Side-chain fit between a minibinder and a copper-binding protein

A tyrosine, offering both an aromatic ring and a hydrogen-bonding hydroxyl, stood on a short helix of the target, a copper-binding protein. Together with a methionine and an alanine on the same helix and a tryptophan from a nearby loop, it marked the site addressed by a helical minibinder of 63 residues. All structures and changes in binding described here were computed by a model, and none was observed in an experiment.

Target sequence: MRKMMAALALMGATLATSAADAHHSFGMFDMTKEVTITGKVRKFQWTNPHSYIQLTVTDASGKEVEYSLEMGAPMYLYARGWRPATLKPGMMISVKLSPLRNGEPGGVVRDVLTPDGKPIGTNQ

Starting binder sequence: SEVPDLDFNSAEDLEKFAAMSREQKIAVLRKSFKTHPEIKKGLEAFAILSGISLKELEALAAE

Modelled complex:
Amino acid sequence: MRKMMAALALMGATLATSAADAHHSFGMFDMTKEVTITGKVRKFQWTNPHSYIQLTVTDASGKEVEYSLEMGAPMYLYARGWRPATLKPGMMISVKLSPLRNGEPGGVVRDVLTPDGKPIGTNQ
Amino acid sequence: SEVPDLDFNSAEDLEKFAAMSREQKIAVLRKSFKTHPEIKKGLEAFAILSGISLKELEALAAE
Repeated sequence: MRKMMAALALMGATLATSAADAHHSFGMFDMTKEVTITGKVRKFQWTNPHSYIQLTVTDASGKEVEYSLEMGAPMYLYARGWRPATLKPGMMISVKLSPLRNGEPGGVVRDVLTPDGKPIGTNQ
Repeated sequence: SEVPDLDFNSAEDLEKFAAMSREQKIAVLRKSFKTHPEIKKGLEAFAILSGISLKELEALAAE
């Protein structure tokens, strides 16, 4: 009882601090899923602590949906070959992402490609 | 000589850093690890950006 509670509390405290941070980050995103969307860059935000792609996705009916797609901090993007000009407004791109759990348009970026599947700005 | 104070979240300053000599990069990092110790969590990125080994950067950050 108390030993199990102490073990759960230690795991919970460690997981709660990681899970609170991960709940903010991973709790928003379903990291077990990966989907690919294609759309037009509206804005590429080179910002701290995360960079963002604002992407306009047009569905088959012609309805436009805005996605806010989270990336890493500028230092890590730069180290991977990204620059502020890597994405410009009007560019068509495909994005592999882990989606938001709540179903809203958005996610965390796994990969960024040309619409025909070629890498953009990184050596993965 | 004078060691510039760089913002490692600025693409312009990252470009300046990438263009420095190895000795200049070491001098900048030695200063920055002291004045902005929070950047020490980014040592793997600095290894890529600088070409300095992670082991050497760890030693530099421990000064």

The site comprised the target's helical stretch from P74 to R80 and its loop residues W46, N48, R83 and P84. In the starting binder, N9, in a loop, met the target's W46 and N48. On the binder's first helix, A11 rested against the target's W46 and P84, while L14 and E15 faced its Y78. The binder's fourth helix laid A45, F46, I48 and L49 across the target's M75, Y76, Y78 and A79. Each round made one substitution in the binder and compared the result with the best design so far.

The first round made F8M, which was predicted to weaken binding. F8, in the loop before the binder's first helix, had only grazed the target's M75, and the methionine variant could not be placed reliably on the target. A rigid ring may have supported this loop better than a flexible chain, although so light a contact did not establish that. F8 stayed.

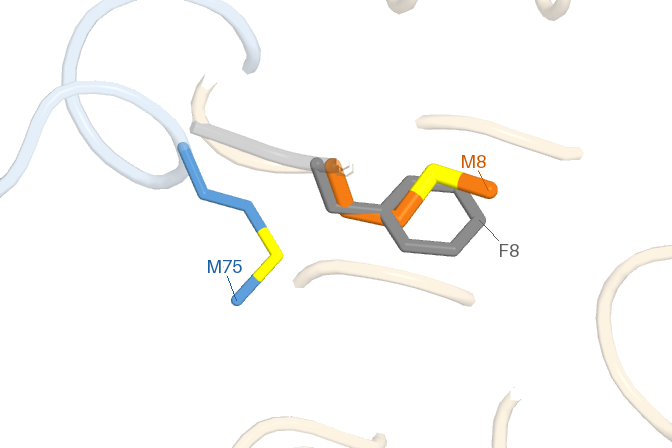
F8M beside the target's M75, with the variant laid onto the earlier pose, the old side chain in gray, the new one in orange and the target residue in blue. The close-ups each come from a single predicted structure, whose polar contacts are dashed; the text follows the consensus of the predictions, so the two can differ.

E15F, in the second round, was expected to reduce affinity. The glutamate on the first helix had been hydrogen bonded to the target's Y78, including through the backbone, whereas the variant had no dependable binding geometry. A phenylalanine side chain cannot form ordinary hydrogen bonds, which probably made it a poor replacement at this polar contact, and it was dropped.

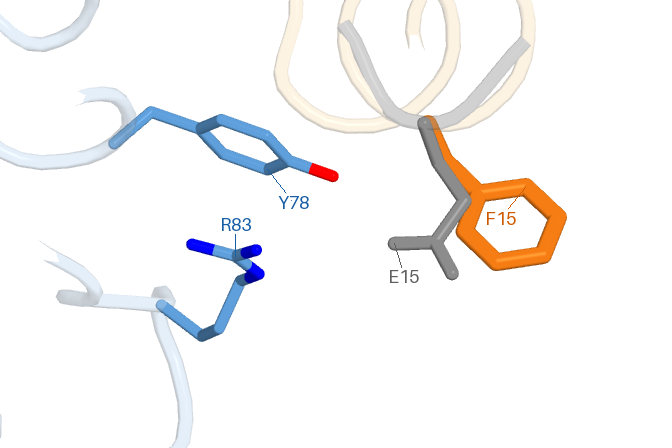
E15F overlaid on the earlier pose, with the target's Y78 and R83.

The third round tried E15D, and the substitution was predicted to strengthen binding. Aspartate preserved the hydrogen bonding to the target's Y78 and also packed against that residue. It carries the same carboxylate as glutamate on a chain one carbon shorter, so it may have allowed a closer approach without giving up the polar interaction. D15 was carried forward.

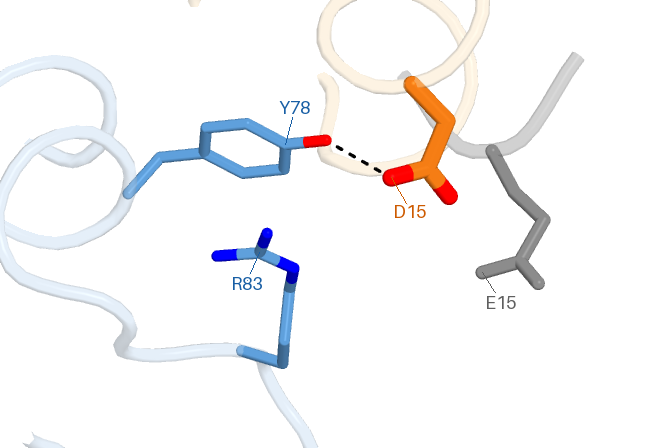
E15D with the target's Y78 and R83.

In the fourth round, F8N was expected to reduce affinity greatly. The ring's light touch on the target's M75 gave way to a complex that the model could not settle. Since polar asparagine cost more than methionine had, the binder's position 8 appeared to need hydrophobic bulk, perhaps partly for the binder's own fold. The phenylalanine was retained.

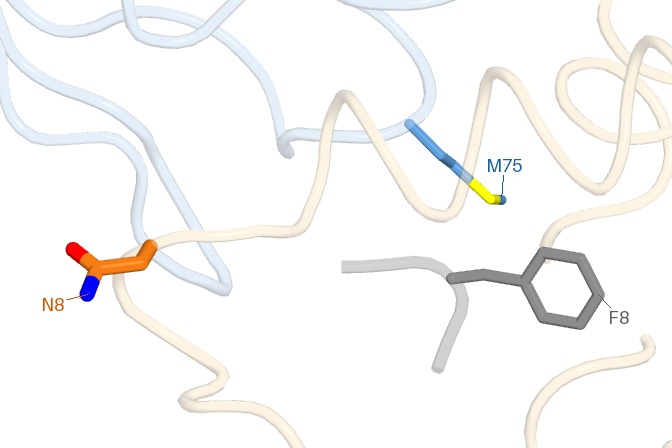
F8N overlaid on the earlier pose, next to the target's M75.

K41R, the fifth substitution, was predicted to leave binding essentially unchanged. At this position on the binder's third helix, lysine and arginine alike only brushed the target's Y76. Exchanging one long, positive side chain for another at the margin of the interface apparently mattered little, and the lysine remained.

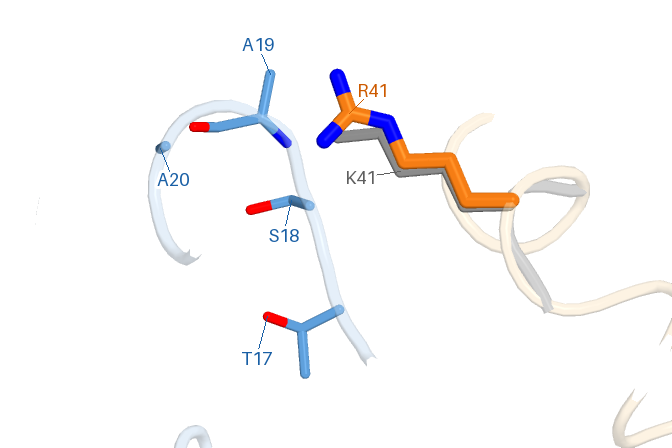
K41R with the old binder laid onto the new pose, showing the target's T17, S18, A19 and A20.

Round six introduced L14F, which was predicted to weaken binding severely. In the best design so far, this leucine on the first helix lay against the target's M75 and Y78. With phenylalanine, no trustworthy arrangement of the partners emerged. Both side chains are hydrophobic, so the likelier difficulty was fitting a broad, flat ring into the leucine's space. L14 was kept.

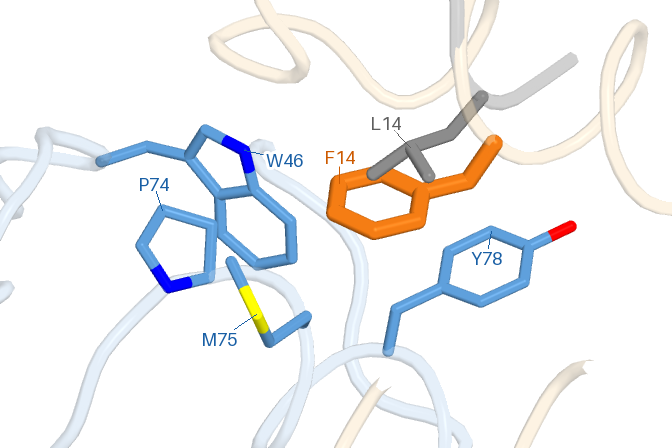
L14F among the target's W46, P74, M75 and Y78.

No appreciable change in affinity was expected from N9S in round seven. The binder's asparagine had made a backbone hydrogen bond to the target's W46 and packed against its N48 and P74. Serine kept the backbone bond and the contact with P74, and engaged N48 through a hydrogen bond instead. The two small polar residues seemed to serve the loop equally, and the design continued with N9.

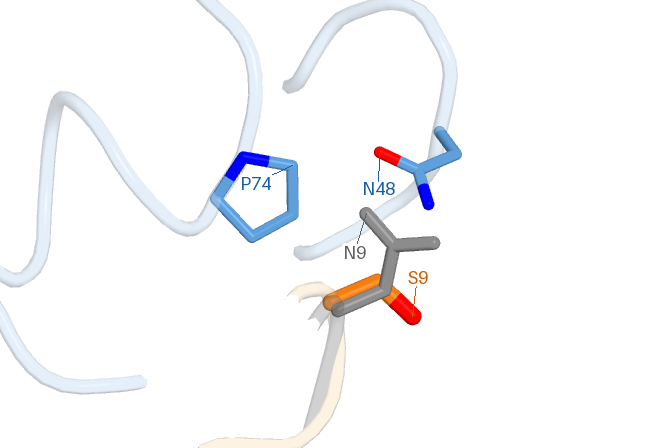
N9S with the target's N48 and P74.

The eighth round made N9L and was predicted to weaken binding sharply. Where asparagine had linked the binder's loop to the target's W46, N48 and P74, leucine left the binder's placement uncertain. Leucine branches much as asparagine does but lacks its polar amide, suggesting that polarity mattered beside the target's N48. The substitution was discarded.

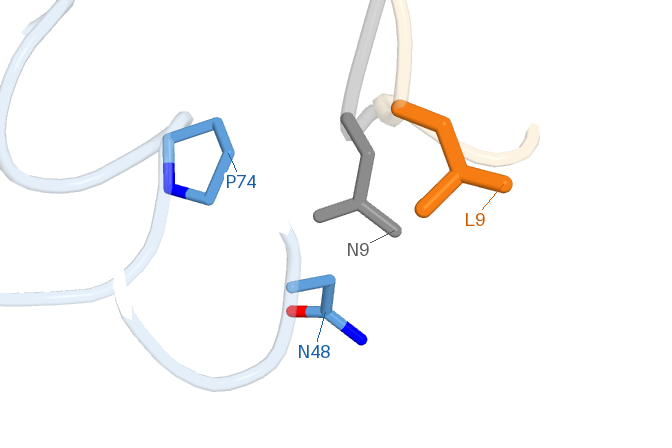
N9L overlaid on the earlier pose, with the target's N48 and P74.

N9Q followed in round nine and was expected to reduce affinity. Glutamine preserved the amide but set it one carbon farther out, and the loop's former contacts could no longer be modelled with confidence. Taken together, the substitutions at the binder's position 9 implied a need for a side chain both short and polar. Asparagine stayed.

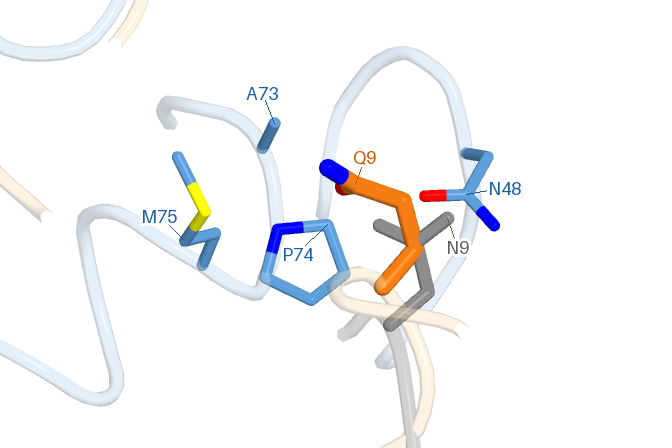
N9Q with the target's N48, A73, P74 and M75.

In round ten, L49T was predicted to weaken binding. From the binder's fourth helix, L49 had spanned the target's M75, Y78 and A79, but the threonine variant gave no well-defined complex. Threonine is shorter, more polar and less suited to a helix, so it probably covered this nonpolar patch less well. The leucine was retained.

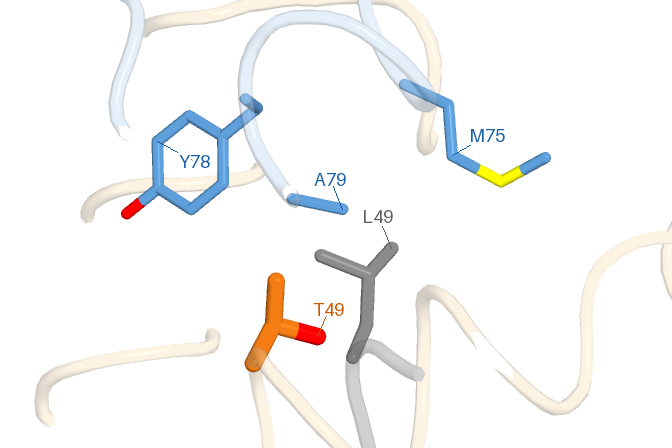
L49T facing the target's M75, Y78 and A79.

The eleventh round, F46L, was expected to enhance affinity. Both residues packed against the target's M75 from the fourth helix, and elsewhere the binder's D15 lost its backbone hydrogen bond to the target's Y78. These contacts did not explain the gain, although the smaller leucine may have fitted more comfortably against the methionine. L46 joined D15 in the best design so far.

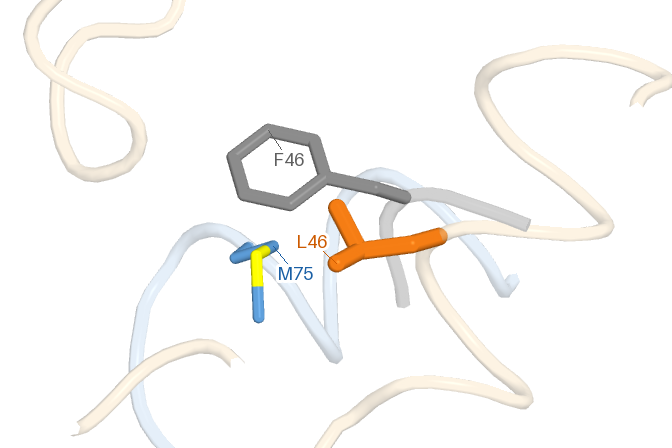
F46L beside the target's M75.

Round twelve repeated L14F, now with L46 present, and it was again predicted to weaken binding severely. The binder's L14 had rested on the target's Y78 in this design, and the ring once more left the complex unresolved. Reducing bulk at the binder's position 46 had evidently not made a larger residue acceptable at position 14, so the leucine remained.

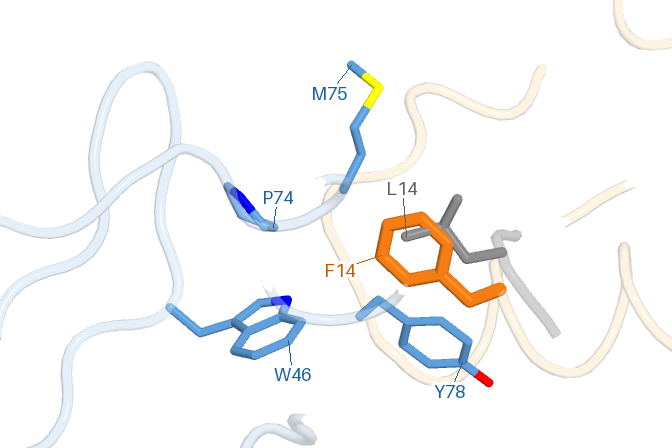
L14F in the design carrying L46, with the target's W46, P74, M75 and Y78.

L14I, in round thirteen, was expected to reduce affinity by a wide margin. Leucine's packing on the target's Y78 had no reliable counterpart in the variant, whose position could not be determined. Isoleucine has the same atoms as leucine but branches closer to the backbone. Along with the phenylalanine results, this pointed to a requirement for shape beyond hydrophobicity, and L14 was kept.

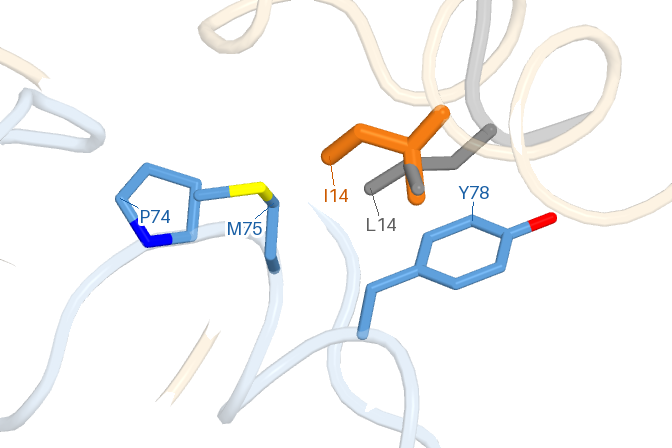
L14I with the target's P74, M75 and Y78.

The fourteenth round brought A45S, which was predicted to strengthen binding. The alanine on the fourth helix had packed against the target's Y76, whereas serine lightly touched its M75, Y76 and A79. On the first helix, the binder's A11 gained contact with the target's Y78, and D15 recovered its backbone hydrogen bond to that tyrosine. The benefit may therefore have come from a small adjustment in how the whole binder sat. S45 was carried forward.

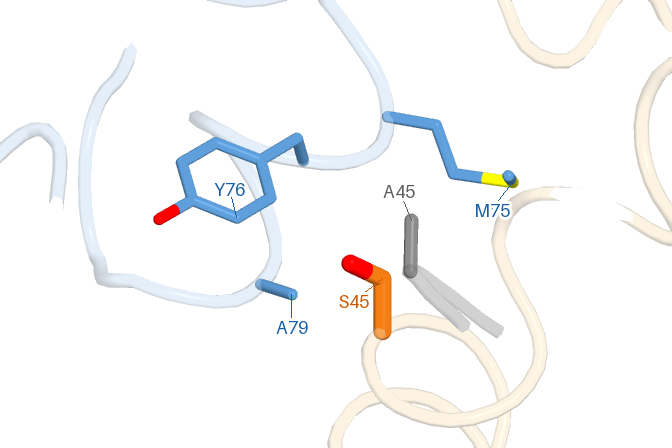
A45S with the target's M75, Y76 and A79.

With L49A in round fifteen, binding was predicted to weaken greatly. A methyl group replaced the side chain that had reached the target's M75, Y78 and A79, and the model found no convincing way to seat the binder. As with threonine, the loss of nonpolar reach was the probable cause. L49 stayed.

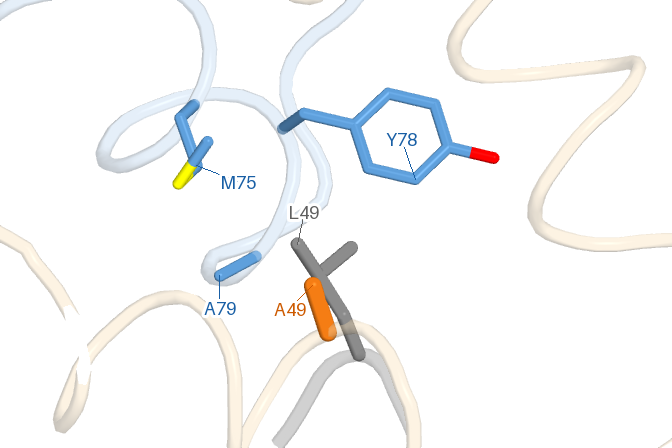
L49A facing the target's M75, Y78 and A79.

Round sixteen made G42D, which was expected to enhance affinity. The glycine, in the loop between the binder's third and fourth helices, had scarcely reached the target's M75, while aspartate packed against it. A short side chain added contact surface and may also have restrained a flexible loop. D42 became part of the best design so far.

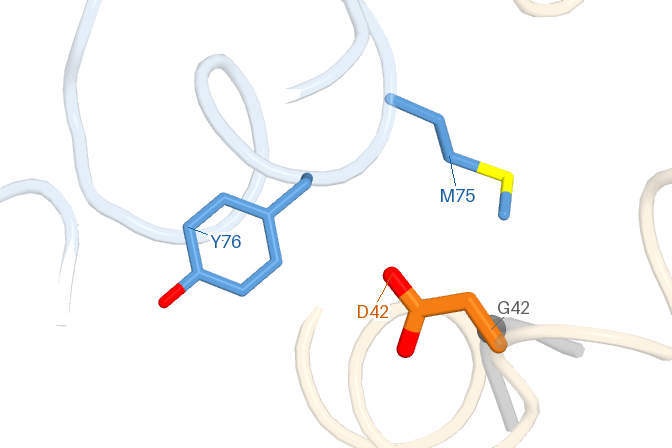
G42D with the target's M75 and Y76.

A11M, in round seventeen, was predicted to weaken binding. Methionine touched the same target residues as alanine, namely W46, Y78 and P84. The binder's N9 gained a hydrogen bond to the target's N48, and its L14 gained contact with M75, but the backbone hydrogen bonds from N9 to the target's W46 and from D15 to its Y78 disappeared. The longer side chain plausibly shifted the first helix enough to break bonds worth more than the new contacts. Alanine was retained.

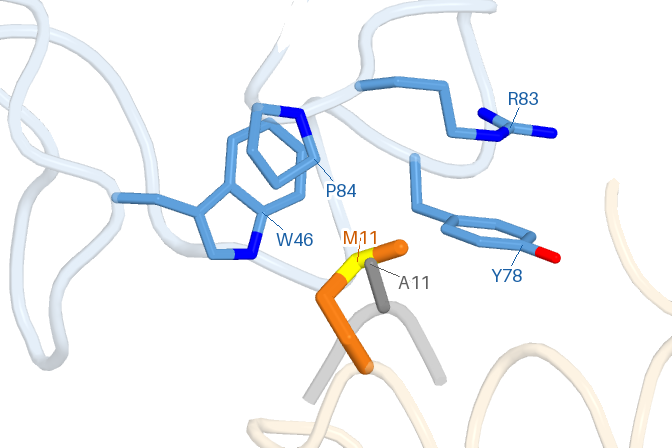
A11M among the target's W46, Y78, R83 and P84.

In round eighteen, D42Y was expected to reduce affinity sharply. Tyrosine kept the loop's contact with the target's M75 and extended to its A73, but the binder's L49 no longer packed on M75. The large ring may have disturbed the neighboring packing, and it also removed a negative charge. The design kept D42.

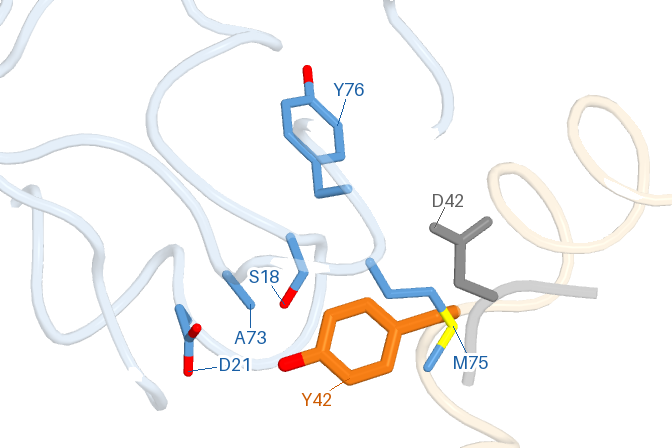
D42Y with the target's S18, D21, A73, M75 and Y76.

The nineteenth round tested D42N, which was predicted to weaken binding. Asparagine lay against the target's M75 just as aspartate had, so the contacts offered no explanation. Because the two are nearly the same size, the result suggested a contribution from the carboxylate itself, although no charged partner for it was identified on the target. Aspartate remained.

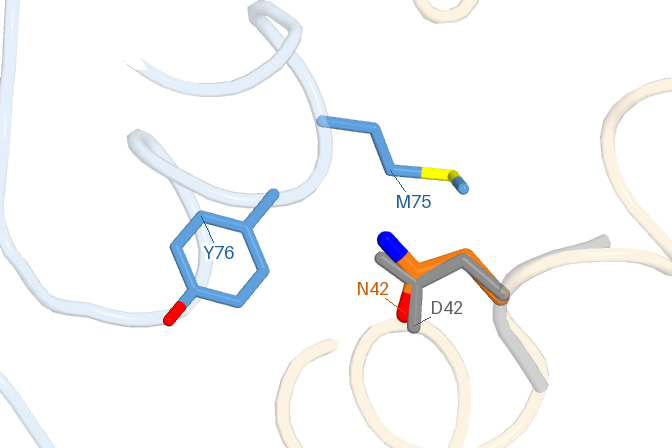
D42N with the target's M75 and Y76.

The best design overall was the one from round sixteen, which combined E15D, G42D, A45S and F46L and was predicted to bind far more strongly than the starting binder.

Final binder sequence: SEVPDLDFNSAEDLDKFAAMSREQKIAVLRKSFKTHPEIKKDLESLAILSGISLKELEALAAE

Its interface was modelled with confidence. The binder's F8, I39, D42, L46 and L49 gathered around the target's M75, and its A11, L14, D15 and L49 around the target's Y78. The binder's I48 and L49 covered the target's A79, N9 held its backbone hydrogen bond to the target's W46, and S45 formed a hydrogen bond with the target's R80.

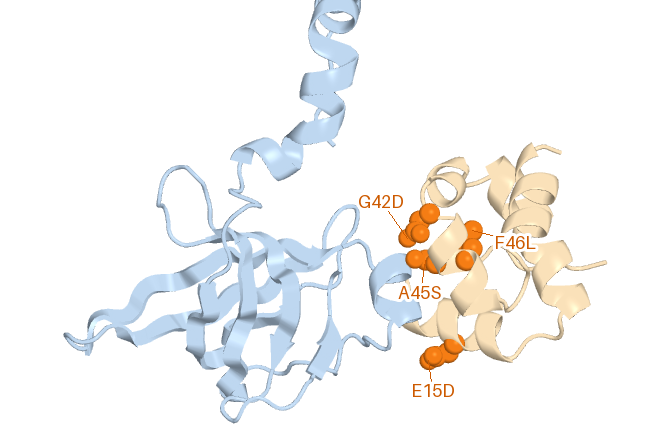
The whole final complex, with the target in pale blue, the binder in pale orange and the side chains that differ from the start as orange spheres.

Against this target, the predictions favored a binder that enclosed M75 and Y78 with closely fitted nonpolar side chains and bordered them with short polar ones. The nonpolar part of the binder did best with leucine at positions 14 and 49, phenylalanine at 8, leucine in preference to phenylalanine at 46, and a small alanine at 11. The polar part did best with asparagine or serine at 9, aspartate at 15 to hydrogen bond with the target's Y78, aspartate at 42 and serine at 45, while lysine and arginine served equally at 41. The predictions argued against aromatic rings at 14, 15 and 42, branching next to the backbone at 14, shorter side chains at 49, removal of the ring at 8, longer or nonpolar residues at 9, added bulk at 11 and loss of the charge at 42.